Design review of a nanobody against a four helix bundle protein

The target was a four helix bundle protein from the Bacteroidota/Chlorobiota group.

Target sequence: MEKNNLCERLLKFAVDVILYLRTIKNSIETIDMKRQLVKSSTSSGANYEESQGSPTKPDAKTKIGISLKEMRESNYFLRIFNKLELGDINKNESLVKESVELKLILASIINKL

Starting nanobody, numbered sequentially: QLQLVESGGGLVQPGGSLRLSCEASGFIDSIDFMGWYRQAPGKQRELVAFIFNDGGTEYADSVKGRFTISRDNAKNTVYLQMNSLRPEDTAIYYCAALEVSGNYYTRYWGKGTPVTVSS

A model of the two together, with the target as the first chain:
């Protein structure tokens, strides 16, 4: 039963997504989805980190809501890459599972606010 | 200390149903949500379903439409109704509870209840 730092976990997720995407060759079919996933995975962590310094509770809740929305989008694109069997499948499966976990944690935080 | 005790696992044929129960005891006032994970042999533990304190639910895509999570606050118990079971649902099912505090969270695990779906 160890306390877990969510800011650090979201940072690691974004880095791991980028490392996974490096295992997928660029093509007309993949380039836009890779770009969108980089944006959503990095924005999820960035918005959560920004919320920790928000001056008001409504501002923090808005940023955490964006973090959750971006994590849901990240999960969606990771599942597309999974169904297309693109890149390193072990990395993909780990990231799909991690994005589900992160969605759950972010939703729990929003429900407490 | 928070304790989670699962029950209701067993052997069932494909297409069958089971209902899992998870009873929470101890310092339960700090729990933000409860739910179920499962772990098949040789696989990583994965989320199945969660229910929040306000009654909201989340499901893994693989079980949507077949599994239903619910809770009985008077008994501090969460249930997983599993219908239309398939061989790929075979796993040890773990109850989990989550406590969130600021930028940190803590997860608690039960010991697990095995479910086997086989003809």
């Amino acid at each position: 039963m160890e306390k877990n730092n969510l800011c650090e976990r979201l940072l690691k997720f974004a880095v791991d997504v980028i490392l996974y995407l490096r295992t997928i060759k660029n093509s007309i079919e993949t380039i836009d989805m890779k770009r969108q996933l980089v944006k959503s995975s990095t924005s999820s962590g960035a918005n959560y980190e920004e919320s920790q310094g928000s001056p008001t509770k409504p501002d923090a809740k808005t940023k955490i809501g964006i973090s959750l929305k971006e994590m849901r989008e990240s999960n969606y694109f990771l599942r597309i890459f999974n169904k297309l069997e693109l890149g390193d499948i072990n990395k993909n499966e780990s990231l799909v599972k991690e994005s589900v976990e992160l969605k759950l944690i972010l939703a729990s935080i929003i429900n407490k606010l | 200390q928070l304790q989670l005790v699962e029950s209701g696992g067993g052997l069932v044929q494909p297409g069958g149903s089971l209902r899992l129960s998870c009873e929470a005891s101890g310092f339960i006032d700090s729990i933000d949500f409860m739910g179920w994970y499962r772990q098949a042999p040789g696989k990583q533990r994965e989320l199945v379903a969660f229910i929040f304190n306000d009654g909201g639910t989340e499901y893994a895509d693989s079980v949507k439409g077949r599994f239903t999570i619910s809770r009985d606050n008077a008994k501090n118990t969460v249930y997983l109704q599993m219908n239309s079971l398939r061989p790929e649902d075979t796993a040890i099912y773990y109850c989990a509870a989550l406590e969130v505090s600021g930028n940190y969270y803590t997860r608690y695990w039960g010991k697990g209840t095995p479910v086997t779906v086989s003809s």

The structures and binding outcomes were all computed predictions, unsupported by experiment.

1. With S101D/N103S, the binder was predicted to bind much as before. In CDR3, S101 had only grazed target K112, and aspartate found no lasting partner. Serine at 103 lost asparagine's hydrogen bonds to target N5 and C7, but kept the backbone bond with L6 and engaged Q52. That backbone bond needs no particular side chain, which may explain the tolerance. The starting design remained the running best.

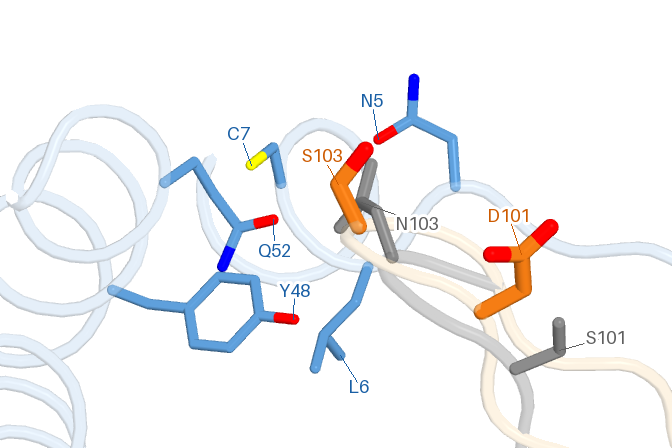
N103S and S101D beside target N5, L6, C7 and Q52, with old side chains gray, new ones orange and target residues blue. In every panel, a dashed line is a polar contact in that particular model; the text counts only contacts that most of the models share.

2. Our calculations indicated that F50V/Y104S was neutral toward complex formation, and it was not kept. Valine at CDR2 position 50 still met target L104. Binder Y104 had lain along target strand residues K3, N4 and N5, whereas serine only brushed N4. Binder L98 gained packing against target I105, perhaps offsetting the contacts that binder F33 and F52 lost with target S108.

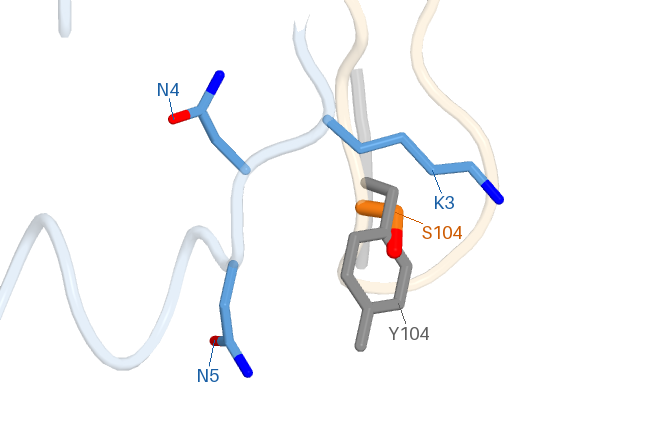
Y104S beside target K3, N4 and N5.

3. Versus the running best, the N103V/Y105T variant was predicted to be the weaker binder. Binder Y105 had paired its backbone with target N4, packed against N4, R9 and I105, and hydrogen-bonded to R9. Threonine has much less reach, and valine at 103 lacks asparagine's polar amide. The complex could not be modelled reliably, so neither change could be singled out.

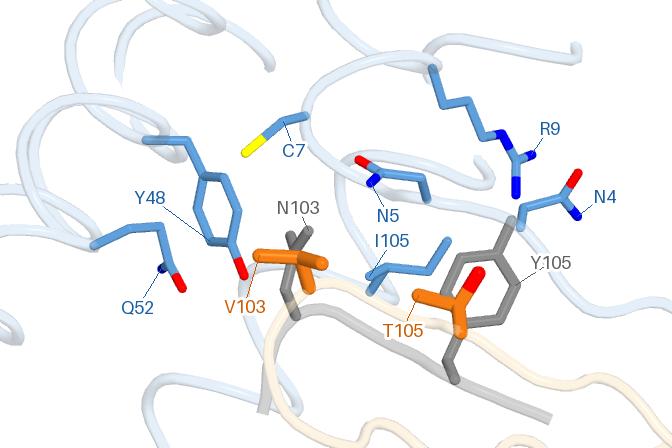
N103V and Y105T with target N4, N5, C7, R9 and I105.

4. In the G102R/Y105L variant, predicted recognition of the target was poorer. Binder G102 had made only glancing contact with target Y48. Arginine there may have crowded or stiffened CDR3, while leucine at 105 removed the hydroxyl available to target R9. With no dependable placement of the binder, both explanations remained conjecture.

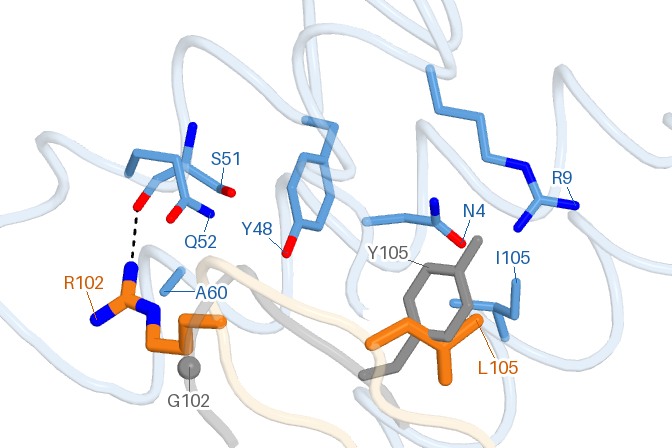
Y105L and G102R with target N4, R9, Y48, Q52 and I105.

5. With L98I/Y104V, the binder was expected to hold the target just as before. Binder position 98 traded a marginal contact with target S108 for one with E101, and valine at 104 merely skimmed target K3 and N4. Gains elsewhere may have compensated, including binder F33 against target I105 and a hydrogen bond from binder W109 to target E2. Neither change was retained.

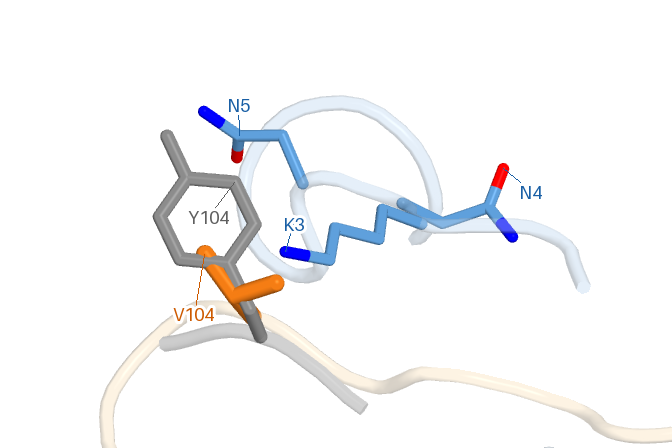
Y104V next to target K3, N4 and N5.

6. Our calculations indicated that V100F/Y104N disfavored complex formation. Binder V100 had rested against target helix residue I109, with its backbone bonded to K112. No trustworthy bound arrangement emerged for the variant. Since smaller residues at binder position 104 had been tolerated, the bulky ring at 100 was the likelier cause, though it was not tested alone.

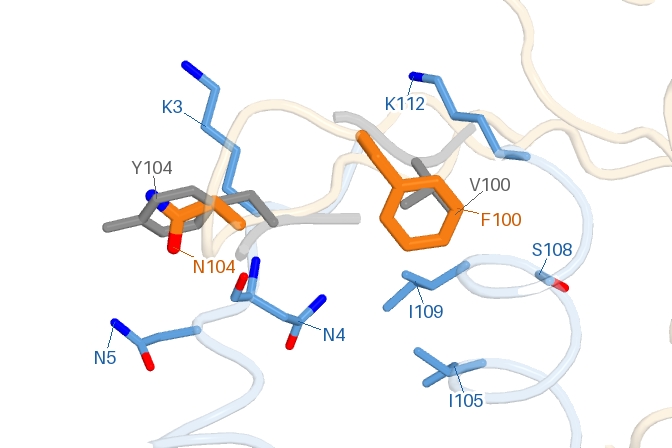
V100F and Y104N with target K3, N4, N5, I109 and K112.

7. Against the running best, F33Y/Y105F was modelled as the weaker binder. It added a hydroxyl to CDR1 residue F33, which had packed against target L104 and S108, and removed one from binder Y105, which had hydrogen-bonded to target R9. Either burying a polar group or losing that bond could have been costly, but the structure was too uncertain to distinguish them.

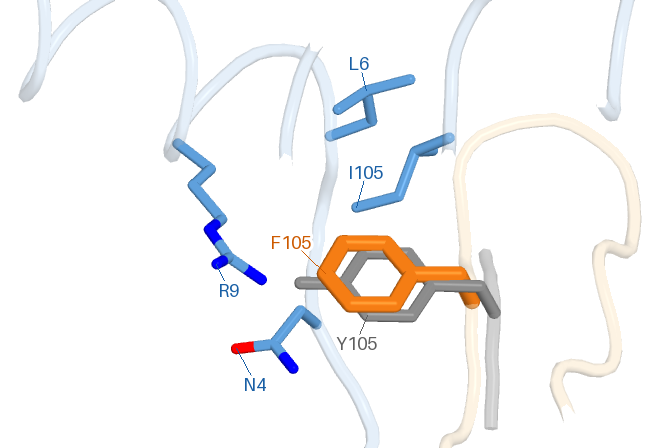
Y105F among target N4, L6, R9 and I105.

8. In the V100I/Y104W variant, computed recognition was intact but no better, and the running best stood. Isoleucine preserved valine's packing against target I109 and backbone bond to K112, and also reached S108. Tryptophan covered target K3, N4 and N5 as tyrosine had. Both larger side chains apparently did much the same work as their predecessors.

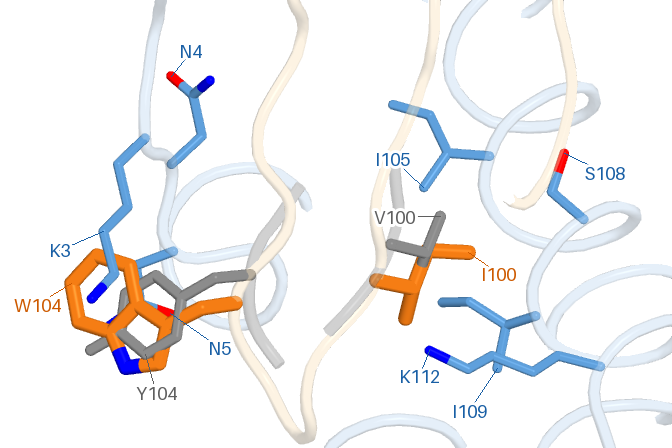
V100I and Y104W with target K3, N4, N5, S108, I109 and K112.

9. With N103L/Y105H, the binder was predicted to bind less avidly. Leucine could not offer asparagine's side-chain hydrogen bonding near target N5 and C7, and histidine put a smaller, more polar ring where tyrosine had met target R9 and I105. These were plausible costs only, because the variant yielded no credible bound structure.

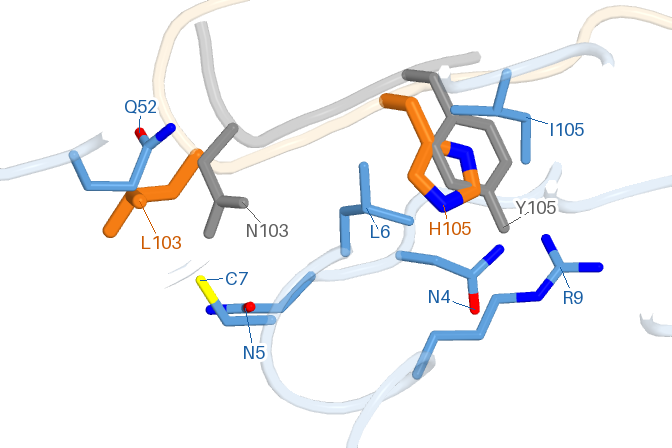
Y105H and N103L with target N4, N5, C7, R9 and I105.

10. Our calculations indicated that Y105V/T106S favored complex formation, and it became the running best. Valine gave up tyrosine's contacts with target R9, kept the backbone bond with N4 and nestled against L6 and I105. A compact, nonpolar, beta-branched residue plausibly suited both the strand pairing and these aliphatic neighbors. Serine at 106 still touched target M1. Binder F33 and L98 also gained packing against target I105, and framework Q44 bonded to target S94.

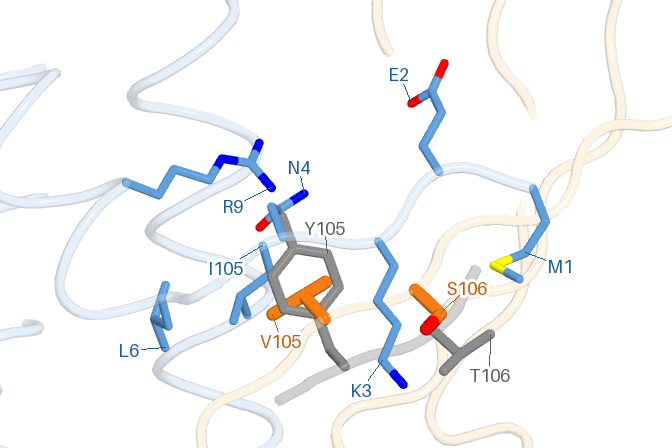
Y105V and T106S with target M1, N4, L6, R9 and I105.

11. Versus the new running best, V100I/Y104W was predicted to be the stronger binder and was carried forward. Isoleucine added target I105 to the contacts with I109 and K112, while tryptophan lay along target K3, N4 and N5. Binder N103 exchanged its bonds to target N5 and C7 for one to Q52. The same pair had been neutral in variant 8, so its benefit appeared to depend on Y105V/T106S, perhaps through altered packing around target I105.

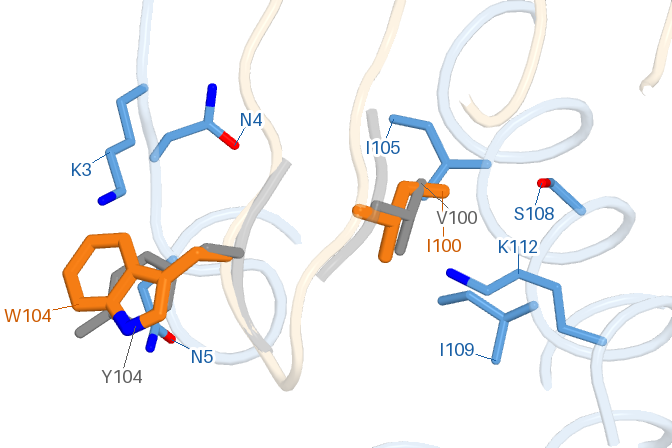
V100I and Y104W with target K3, N4, N5, I105, I109 and K112.

12. In the F33Y/W104Y variant, modelled recognition was poorer. Tyrosine at 33 kept target L104 and S108 but lost I105, suggesting that a hydroxyl fitted this nonpolar patch badly. Tyrosine at 104 covered the same strand residues as tryptophan, while binder N103 switched a hydrogen bond from target Q52 back to N5. Either change could have contributed.

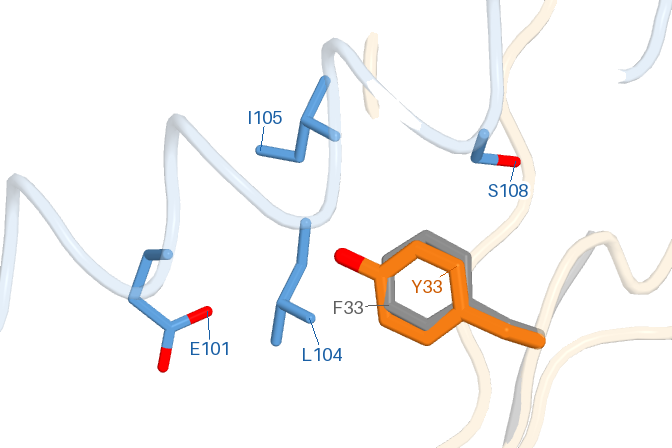
F33Y beside target E101, L104, I105 and S108.

13. With F33I/F52L, the binder was predicted to bind more avidly, and both changes were adopted. Isoleucine held target L104, I105 and S108, so position 33 evidently needed no ring. Leucine at 52 only grazed the helix where phenylalanine had packed against target L104 and S108. Binder E58 gained a salt bridge with target K103 and binder R45 a backbone bond to target K97, although binder V105 lost target L6. The smaller side chains may have let the nanobody settle differently along the helix.

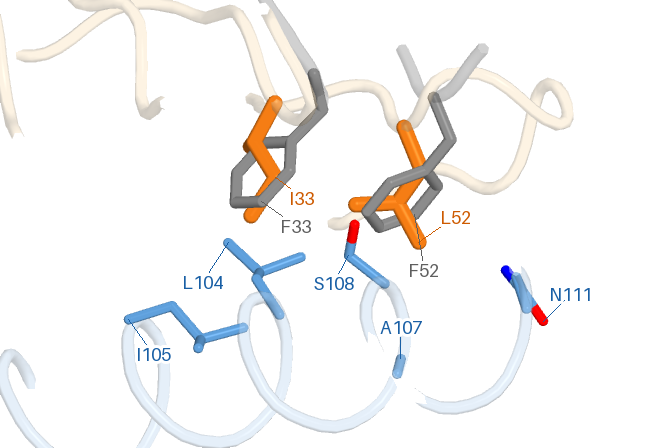
F33I and F52L with target L104, I105, A107, S108 and N111.

14. Our calculations indicated that I100V/V105A disfavored complex formation. Valine at 100 retained isoleucine's partners. Alanine at 105 kept the backbone bond with target N4 but touched L6 instead of I105. Binder L98 also lost target I105, and binder N103 its bond to target Q52. Thinner nonpolar cover over target I105 probably outweighed new polar contacts, such as a salt bridge from binder D61 to target K83.

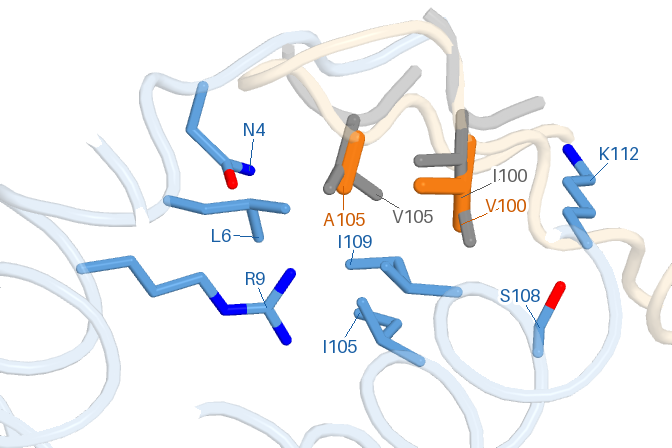
V105A and I100V with target N4, L6, I105, I109 and K112.

15. Compared with the running best, F50Y/N103E was expected to be the weaker binder. Tyrosine at 50 stayed against target L104 and added a hydrogen bond to E101. Glutamate at 103 kept the backbone bond with target L6 and bonded to N5, but lost the hydrogen bonds to Y48 and Q52. That loss, or the cost of partly burying a charge or hydroxyl, may have exceeded the gains.

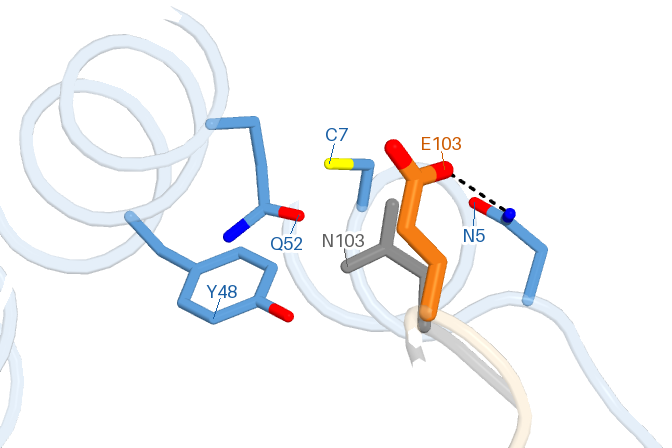
N103E among target N5, C7, Y48 and Q52.

16. In the D54S/W104E variant, predicted recognition was about the same, and the running best was unchanged. Serine at CDR2 position 54 preserved the hydrogen bond to target N111 and packed against it. Glutamate at 104 touched only target K3, giving up N4 and N5. Its charge may have suited that lysine, although no salt bridge appeared.

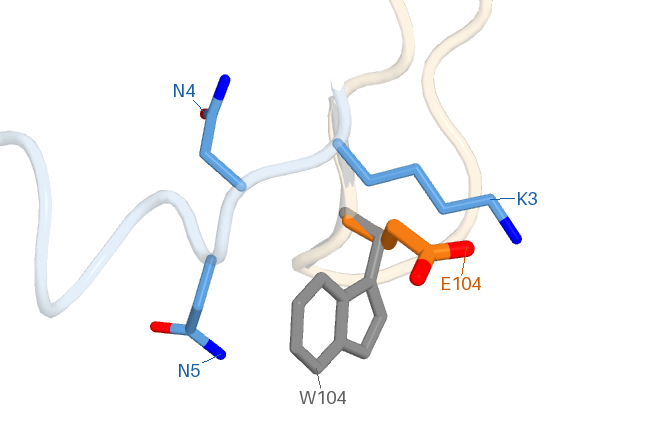
W104E alongside target K3, N4 and N5.

17. With D32G/Y108G, the binder was predicted to bind far less avidly. Glycine at CDR1 position 32 abolished the salt bridge with target K112, and glycine at 108 left little of tyrosine's packing against target M1. Binder L2 picked up target M1, but binder D61 lost its salt bridge with target R79. Stripping contacts from both ends of the target chain, and perhaps loosening the binder's loops, could account for the large drop.

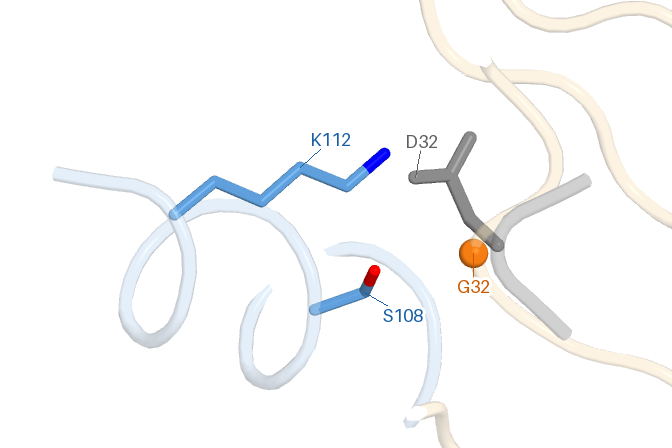
D32G near target S108 and K112.

18. Our calculations indicated that N103T/S106W was neutral toward complex formation, and it was set aside. Threonine retained the backbone bond with target L6 and the hydrogen bond to Y48, but not that to Q52. Tryptophan at 106 extended serine's contact with target M1 to K3. The loss and gain may have cancelled, or both may have mattered little.

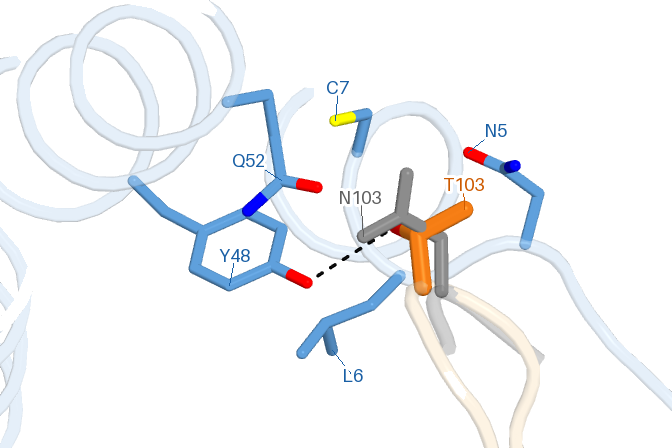
N103T among target N5, L6, C7, Y48 and Q52.

19. Versus the running best, L98F/R107K was predicted to be the stronger binder and replaced it. Phenylalanine spread from target I105 onto E101. Lysine kept arginine's backbone bond with target E2 and salt bridge with E101, and lost both the salt bridge with E2 and the close approach to positively charged R9. Fuller packing and less repulsion plausibly explained the gain, even though binder D61 lost its salt bridge with target R79.

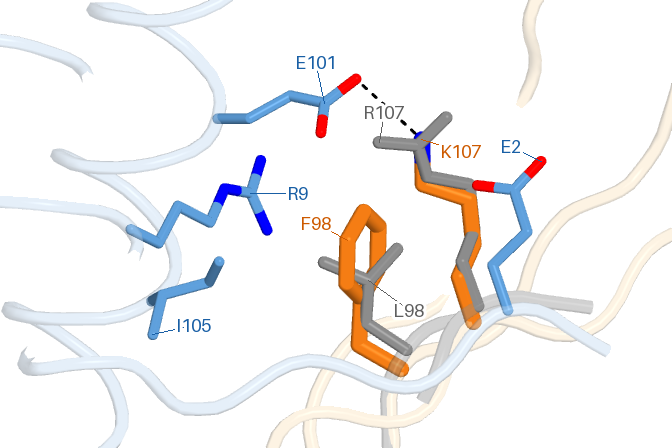
R107K and L98F with target E2, R9, E101 and I105.

The best design overall was variant 19, which carried F33I/F52L/L98F/V100I/Y104W/Y105V/T106S/R107K. It was predicted to bind far better than the starting nanobody, and its interface was modelled with confidence.

Final sequence: QLQLVESGGGLVQPGGSLRLSCEASGFIDSIDIMGWYRQAPGKQRELVAFILNDGGTEYADSVKGRFTISRDNAKNTVYLQMNSLRPEDTAIYYCAAFEISGNWVSKYWGKGTPVTVSS

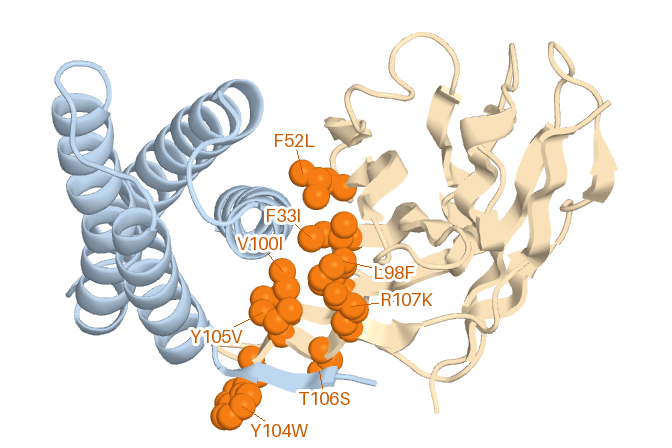
The whole final complex, with the target pale blue, the binder pale orange and side chains that differ from the start as orange spheres.

The predictions favored nonpolar cover for the target helix around L104, I105, S108 and I109. On the binder, this meant isoleucine at 33 and 100, phenylalanine at 98 and valine at 105, flanked by F50 and L52. Because changes came in pairs, each individual preference was an inference. Position 105 looked especially selective: variants with threonine, leucine, phenylalanine or histidine fell behind tyrosine, and the one with alanine fell behind valine.

They also favored CDR3 backbone pairing with the target's N-terminal segment, from binder 103, 105 and 107 to target L6, N4 and E2, respectively. A small, neutral, polar side chain suited binder 103, while 104 and 106 accepted quite different sizes. Around this core, the preferred design paired binder D32 with target K112, binder E58 with target K103 and binder K107 with target E101, and kept binder Y108 against target M1.

Variants with tyrosine at binder 33, phenylalanine at 100, arginine at 102, or an aliphatic or acidic residue at 103 were all predicted to bind less well. Above all, the predictions favored keeping the acid at 32 and the ring at 108 over reducing both to glycine.